# Designing a nanobody against a Pseudomonas AsnC family protein

Target, an AsnC family protein from Pseudomonas: MPKYSKIEPYDWLLGQCYDRIVAYLAGTTTNAVQIRRANKGIPPFSDDKAISKPYDLLLGTMSDVALAKIFCVTAYEIGRRRRLLQVDIYEPRQGLKLEDFDHLLPTTSNAEIARRAGCSRQAVAQRRKRLNCAKPVLP

Starting nanobody, numbered sequentially along its chain: EVQLVESGGGLVQAGESLRLSCAASGSISRANMAGWYRQPPGKQREGVAAIFRAGITKYAESVKGRFAISKANAKNTVYLQMNSLRPEDTAVYYCKVDLRYGNYWGQGTQVTVSS

Modelled complex:
């Protein structure tokens, strides 16, 4: 594939929500999103009259505490809003299984897989041993 | 890995409606985003509609008021209700689901709207 931005699949959302939401969705920085939006001539999102909250699109995608830090509000406020919108509390392991990450075992350290899967390094090591998969050579 | 299969496309007259379905091979109840994209003939793929975890939806300006996205978690299915169709809505429609462990695309379904 030619070089292009991780942001491209979300370009249609630029200006429709805060840049940091697009950054989270695309797996990049807010600055990168801001630059791309500005280069396309799209003004920043403004929601002065909204009934919605700036973090609504990300409710449940991470812990209330983590989301609160991103938006500089309290975890209590996040939790109250999340419950109002009937979004389940974030569970790092719910809906994720360590075996969903098996394709990463040949090329990725136990520590990194553990971080992505929301589990312990020992669980990754146990999975690797069960599958008889050697640890990668560090670059 | 999750596979996505779109259905419900076809040939319709302008002003008519279609409902697209996107069946997922795995759970989408905890998807961060589910959405529909389209690629008109000779043009780049463009975003159409998205539904987020809190149930909040976003739409491209060209389809606001005519299209409605929804998700049935129990059926692992995302829907796009397309009303008041226009010839410019003619495109291959793709489903996309963003999960924590990967982003997945369907193979697409053709929608053709004749004048």
């Amino acid at each position: 594939m030619p070089k292009y931005s991780k942001i491209e699949p979300y370009d249609w959302l630029l200006g429709q929500c805060y840049d940091r939401i697009v950054a989270y969705l695309a797996g990049t920085t807010t600055n990168a999103v801001q630059i791309r939006r500005a280069n396309k001539g799209i003004p920043p999102f403004s929601d002065d009259k909204a009934i919605s909250k700036p973090y609504d699109l990300l409710l449940g995608t991470m812990s209330d505490v983590a989301l609160a830090k991103i938006f500089c509000v309290t975890a209590y406020e996040i939790g109250r809003r999340r419950r109002l919108l009937q979004v389940d509390i974030y569970e790092p392991r719910q809906g994720l299984k360590l075996e969903d990450f098996d394709h990463l075992l040949p090329t990725t350290s136990n520590a990194e897989i553990a971080r992505r899967a929301g589990c312990s390094r020992q669980a990754v090591a146990q999975r690797r041993k069960r599958l008889n998969c050697a640890k990668p050579v560090l670059p | 890995e999750v596979q996505l299969v779109e259905s419900g496309g076809g040939l319709v007259q302008a002003g008519e409606s279609l409902r697209l379905s996107c069946a997922a091979s795995g759970s989408i109840s905890r998807a961060n985003m589910a959405g529909w994209y389209r690629q008109p003939p000779g043009k780049q793929r463009e975003g159409v509609a998205a539904i987020f975890r809190a149930g909040i939806t976003k739409y491209a300006e060209s389809v606001k008021g005519r299209f409605a996205i929804s998700k049935a978690n129990a059926k692992n299915t995302v829907y796009l209700q397309m009303n008041s169709l226009r010839p410019e809505d003619t495109a291959v429609y793709y489903c996309k689901v963003d999960l924590r462990y990967g982003n997945y695309w369907g193979q697409g379904t053709q929608v053709t709207v004749s004048s």

Nothing here was measured in a lab; all structures and binding effects are computed predictions.

## First passes over the three loops

Round 1 put R30S/A34M into the nanobody, and predicted binding was essentially unchanged. In CDR1, R30 had hydrogen-bonded to target Q94, which the short serine only grazed. Position 34 had no lasting contact either way. The starting design remained the template.

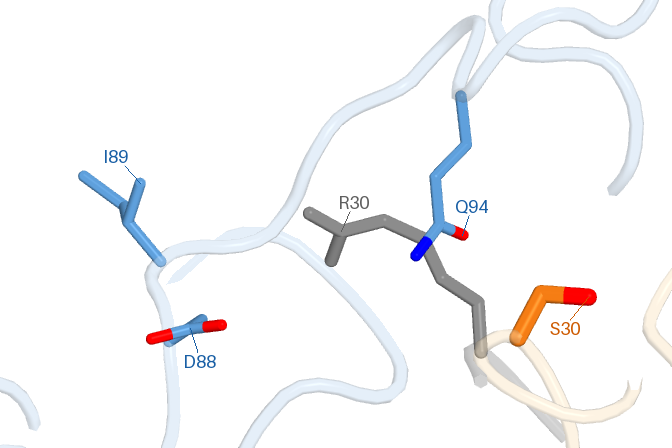
R30S near target D88, I89 and Q94, with the old side chain gray, the new one orange and target residues blue. In every panel, a dashed line is a polar contact in that particular model; a bond that most other predictions lack is treated as absent in the text.

F52L/R100M, in round 2, was predicted to be neutral. The smaller leucine in CDR2 kept target L57 but lost L25. In CDR3, methionine gave up arginine's hydrogen bonds to target Y90 and the backbone of P92 and R116, lying against L96 and R116 instead.

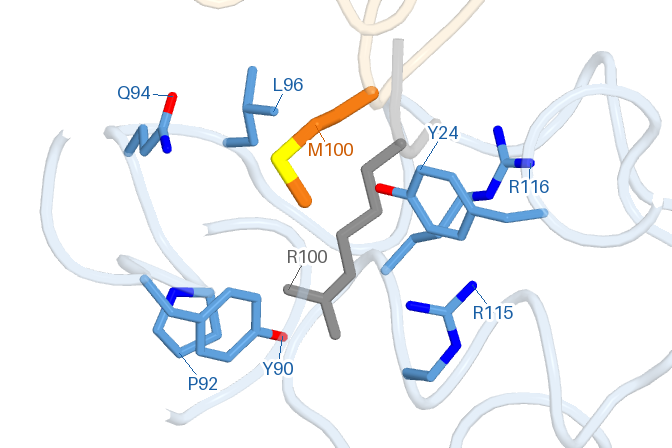
R100M beside target Y90, P92, L96 and R116.

Round 3 tried Y59V/R100N, which performed on a par with the template in silico. Valine lost the backbone hydrogen bond to target Q16, and asparagine merely brushed target Y90, F101 and R116. The arginine's bonds appeared dispensable at this stage.

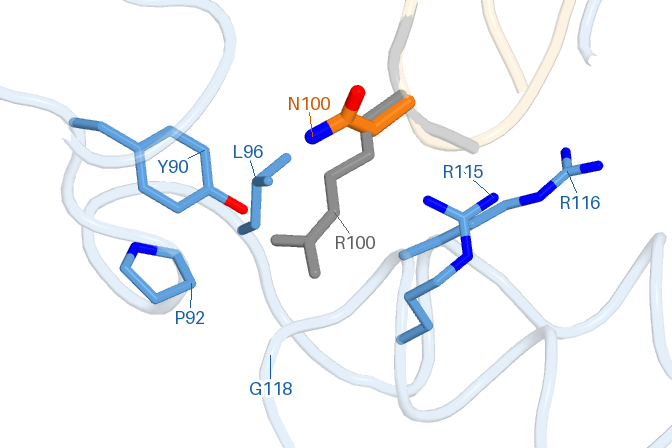
R100N with target Y90, P92, L96 and R116.

With A54S/L99A in round 4, predicted binding held level. Position 54 traded nonpolar contact with target L59 and L85 for a hydrogen bond to the backbone of target D56, perhaps an even exchange. Neither residue at 99 engaged the target steadily.

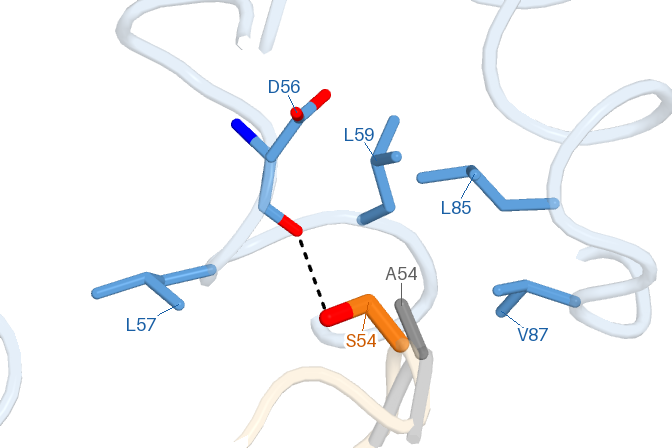
A54S among target D56, L59 and L85.

## Around target Y24, T61 and Y10

Round 5 introduced N32E/R53F/L99H, and predicted binding was much stronger. Glutamate kept asparagine's contact with target T61 and reached Y24, whose hydroxyl is a natural partner for a carboxylate. F53 gave up a hydrogen bond to the backbone of target G60 but laid its ring across G60, T61 and V87. H99 only skimmed target R116. The broader coverage at 32 and 53 plausibly helped, though no mutation was isolated. This became the template.

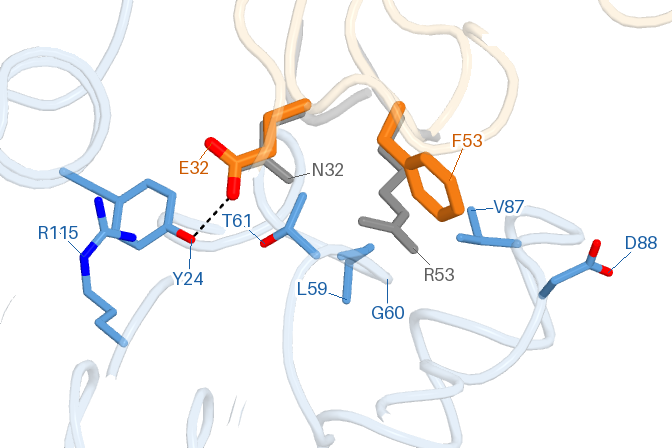
R53F and N32E with target Y24, G60, T61 and V87.

D98E/N103D/Y104R underperformed in silico in round 6. E98 preserved aspartate's hydrogen bond to target Y10, while positions 103 and 104 lost faint contacts with target Y10 and H103, respectively. The binder's M33 also came away from target Y10 and L25, so the cost may have been partly indirect.

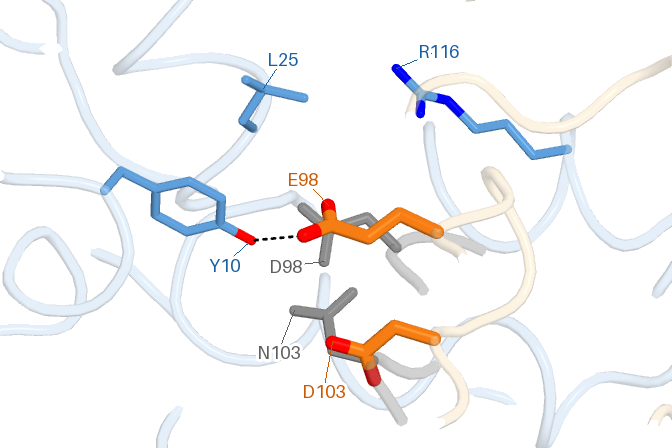
D98E and N103D near target Y10, L25 and R116.

Round 7, F52L/R100L, was predicted to be highly deleterious. The template's F52 had rested on target L25 and L57, and R100 had bonded to target Y90 and the R116 backbone. The variant could not be placed reliably, so no new contacts explain the drop. F52L had been tolerated in round 2, with a different template and partner mutation.

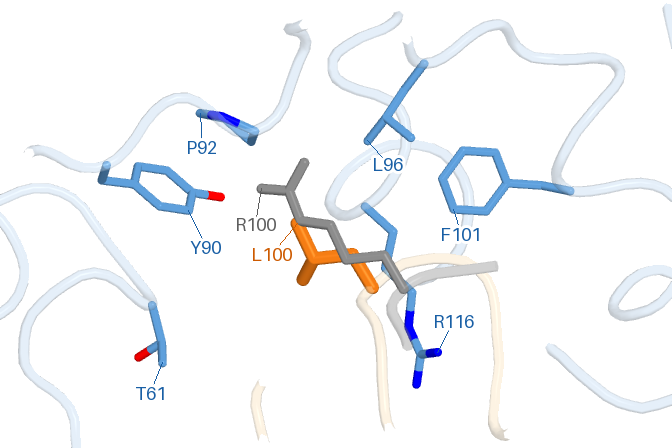
R100L with target Y90, L96, F101 and R116.

Predicted binding was weaker for K96P/R100D in round 8. Proline could not replace lysine's hydrogen bond to target Y10, and the nanobody shifted, bringing its D100 against target T107. The binder's D98 lost Y10 too, and its E32 landed near the like-charged target E112, which probably added to the cost.

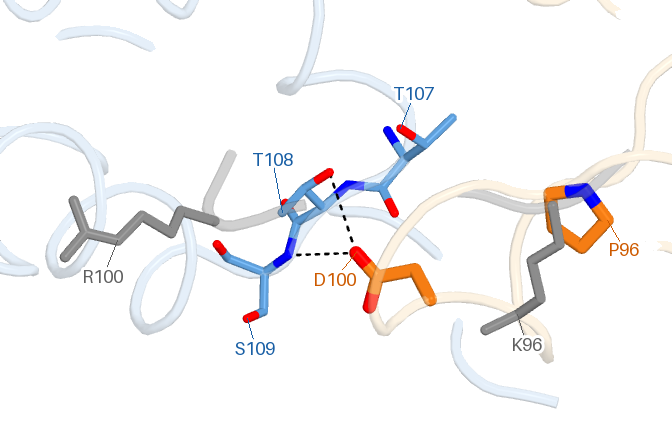
R100D and K96P near target T107, T108 and S109, with the old binder laid onto the new pose.

## CDR1 and the tip of CDR3

Round 9 tested R30K/Y104R, which underperformed the template in silico. Lysine lost arginine's hydrogen bonds to the backbone of target E91 and Q94, and R104 lost tyrosine's light touch on target H103. Y104R had also been part of round 6, making it a suspect.

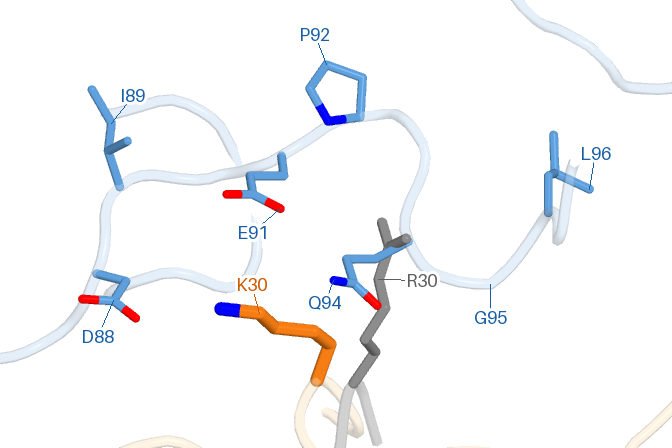
R30K beside target E91, P92 and Q94.

R30L/E32I made no real difference to predicted binding in round 10. Leucine stayed against target Q94 and isoleucine against target Y24 and T61, both without hydrogen bonds. Nonpolar contact could apparently stand in here, which also cast doubt on R30's lost bonds as the explanation for round 9. The template stayed.

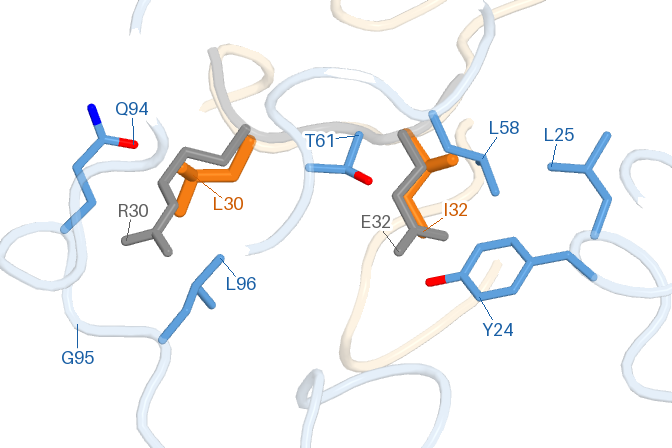
R30L and E32I with target Y24, T61 and Q94.

In round 11, R100K/Y101S was predicted to be beneficial. K100 left target Y90 and R116 to hydrogen-bond with the T61 backbone. Serine shed tyrosine's contacts with target L96 and D100 but kept F101 and a backbone bond to H103. Meanwhile the binder's R30 reached target I89 and Y90, and its E32 reached L58, suggesting that a slimmer CDR3 let CDR1 settle closer. Both mutations were carried forward.

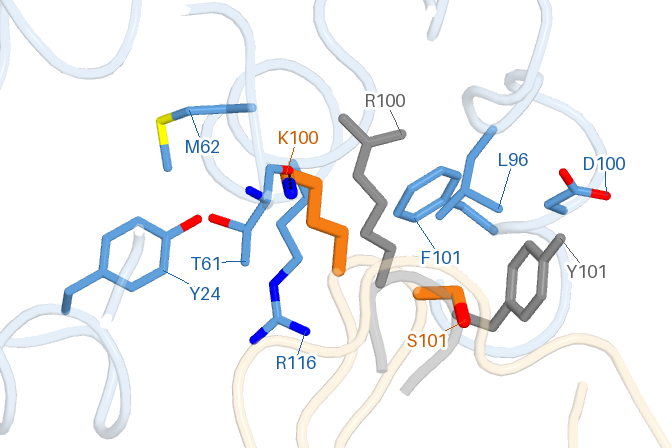
R100K and Y101S with target T61, L96, D100 and F101.

## Target Y10, L25 and their neighbors

Round 12 brought A31T/E32L/D98M and weaker predicted binding. T31 lost alanine's slight contact with target T61. L32 added target L25 but could not hydrogen-bond to Y24, and M98 abandoned Y10 for L25. The binder's M33 lost both Y10 and L25, perhaps crowded out. Since isoleucine at 32 had been tolerated, the lost grip on Y10 seemed a likelier cause than the missing Y24 bond.

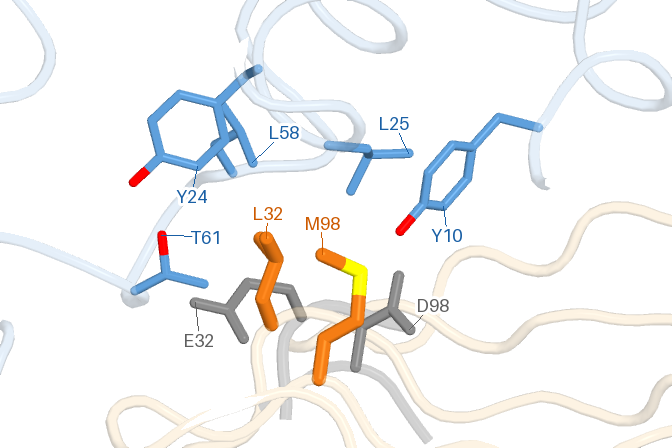
E32L and D98M around target Y10, Y24, L25 and L58.

M33L/A34M outperformed the template in silico in round 13 and replaced it. L33 kept target L25 and let go of Y10, while M34 made no lasting target contact. The contacts do not explain the gain; a better internal fit in the nanobody is one possibility, although A34M had brought no benefit alongside R30S.

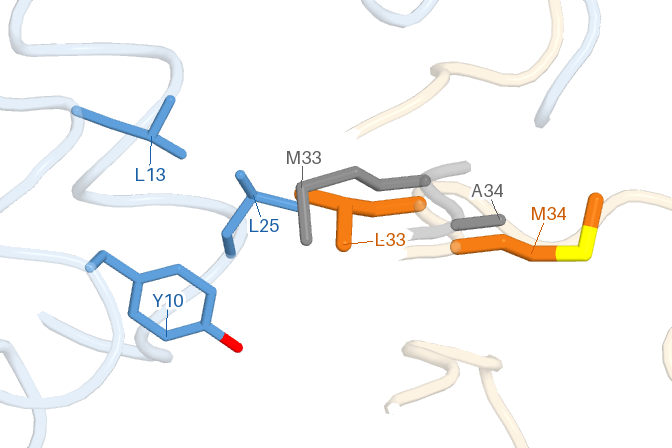
M33L and A34M near target Y10, L13 and L25.

For F52T/Y59F in round 14, predicted binding was far weaker. Threonine touched target L57 but no longer L25, whereas F59 retained the backbone bond to target Q16. A small polar residue probably filled this leucine-lined patch poorly, making F52T the likelier culprit.

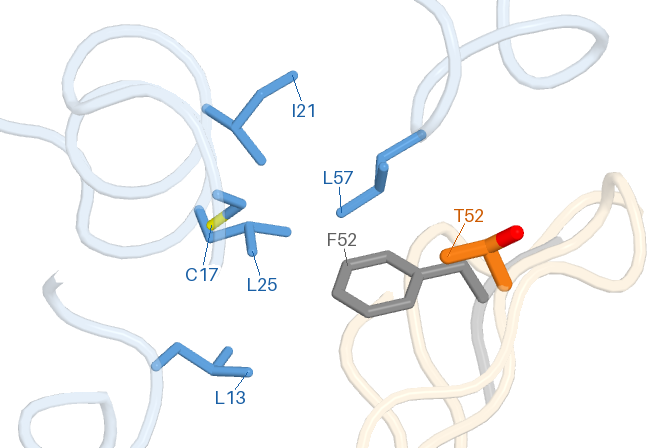
F52T facing target I21, L25 and L57.

Round 15's D98Q/Y104G underperformed badly in silico. Glutamine kept the hydrogen bond to target Y10 and added one to the L25 backbone, but glycine erased the bond Y104 now made to target H103. The binder's R30 also lost its bonds to the backbone of target G60, D88 and I89. Losing aspartate's charge or loosening CDR3 with glycine could each have disturbed the fit.

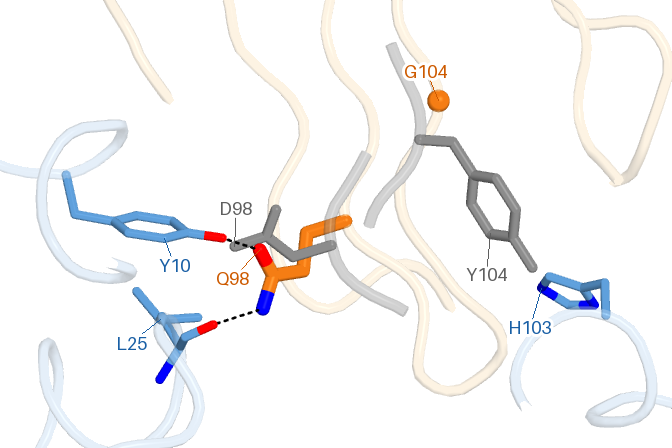
D98Q and Y104G with target Y10, L25 and H103.

## CDR2 along target L57 and V87

Round 16 tried F53Y/A54V, and predicted binding was stronger. Tyrosine covered target G60, T61 and V87 just as phenylalanine had. Valine extended alanine's contact with V87 to target L57 and L59, a good match for a branched nonpolar side chain. The binder's F52 moved from target L25 to I21, and its I56 gained target A50 and I51. Fuller hydrophobic packing likely contributed, and the pair entered the template.

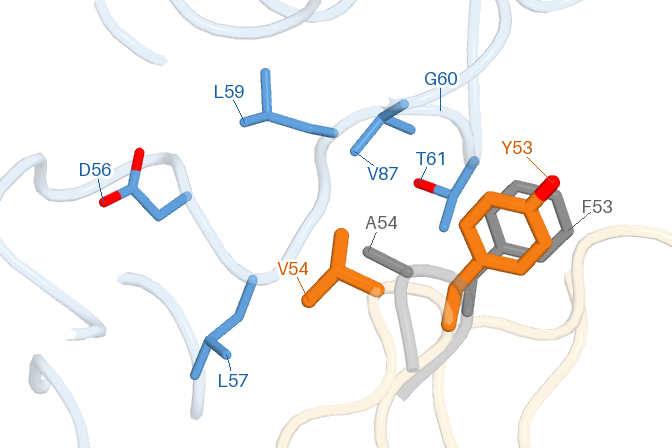
F53Y and A54V against target L57, L59, G60, T61 and V87.

Y53R/I56K, in round 17, was predicted to be strongly deleterious. Arginine restored the hydrogen bond to the target G60 backbone but lost V87, and lysine kept target L57 while losing A50 and I51. The binder's R30 also lost its backbone partners. Charged side chains seemed a poor fit for this largely nonpolar surface.

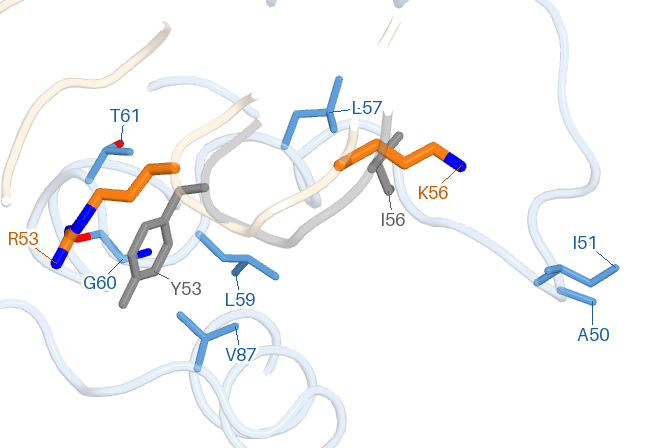
Y53R and I56K with target A50, I51, L57, G60 and V87.

Round 18 tested Y53P/Y59H, which fell far short of the template in silico. Proline only grazed target L57, L59 and T61, while H59 kept the backbone bond to target Q16. R30's bonds to the target backbone again disappeared. Losing the aromatic ring, and perhaps reshaping the loop, was the likelier cause.

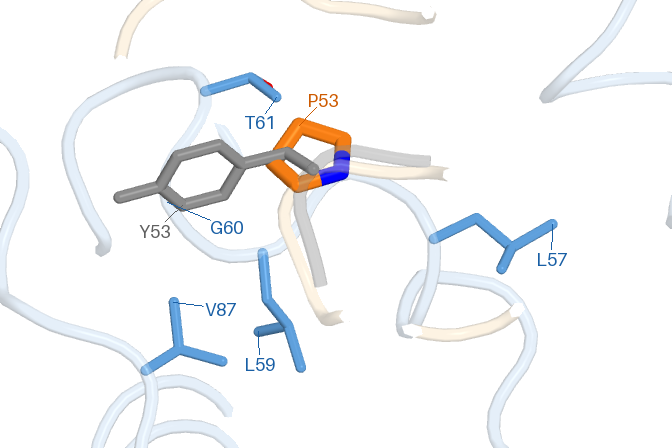
Y53P near target L59, G60, T61 and V87.

## What this target wants

The best design came from round 16. It carried N32E/M33L/A34M/R53Y/A54V/L99H/R100K/Y101S and far outperformed the starting nanobody in silico, with a confidently predicted interface.

Its sequence: EVQLVESGGGLVQAGESLRLSCAASGSISRAELMGWYRQPPGKQREGVAAIFYVGITKYAESVKGRFAISKANAKNTVYLQMNSLRPEDTAVYYCKVDHKSGNYWGQGTQVTVSS

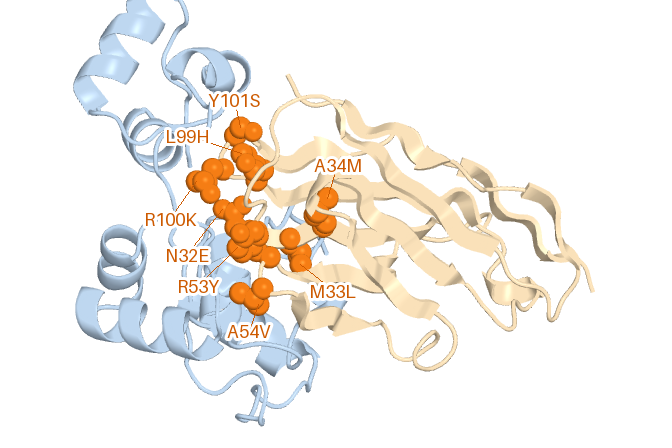
The final complex, with the target pale blue, the binder pale orange and side chains that differ from the start as orange spheres.

The predictions favor a hydrophobic CDR2: phenylalanine at 52 against target I21 and L57, an aromatic at 53 over G60, T61 and V87, and branched nonpolar residues at 54 and 56 around L57. In CDR1, they favor leucine at 33 on target L25, paired with M34, and glutamate at 32 against target Y24, though isoleucine was tolerated. The binder's R30 ended up bonded to the target backbone, but had been replaceable in earlier templates.

In CDR3, they favor keeping K96 and D98 hydrogen-bonded to target Y10, retaining Y104, and pairing lysine at 100 with a small serine at 101. The binder's Y37 and A50 on target W12, and K58 on target L13 and Q16, completed the interface but were never mutated.

The changes to avoid, all judged in combination with others, are threonine at 52, proline at 53 or 96, positive charges at 53 and 56, leucine or aspartate at 100, and replacing D98 or Y104.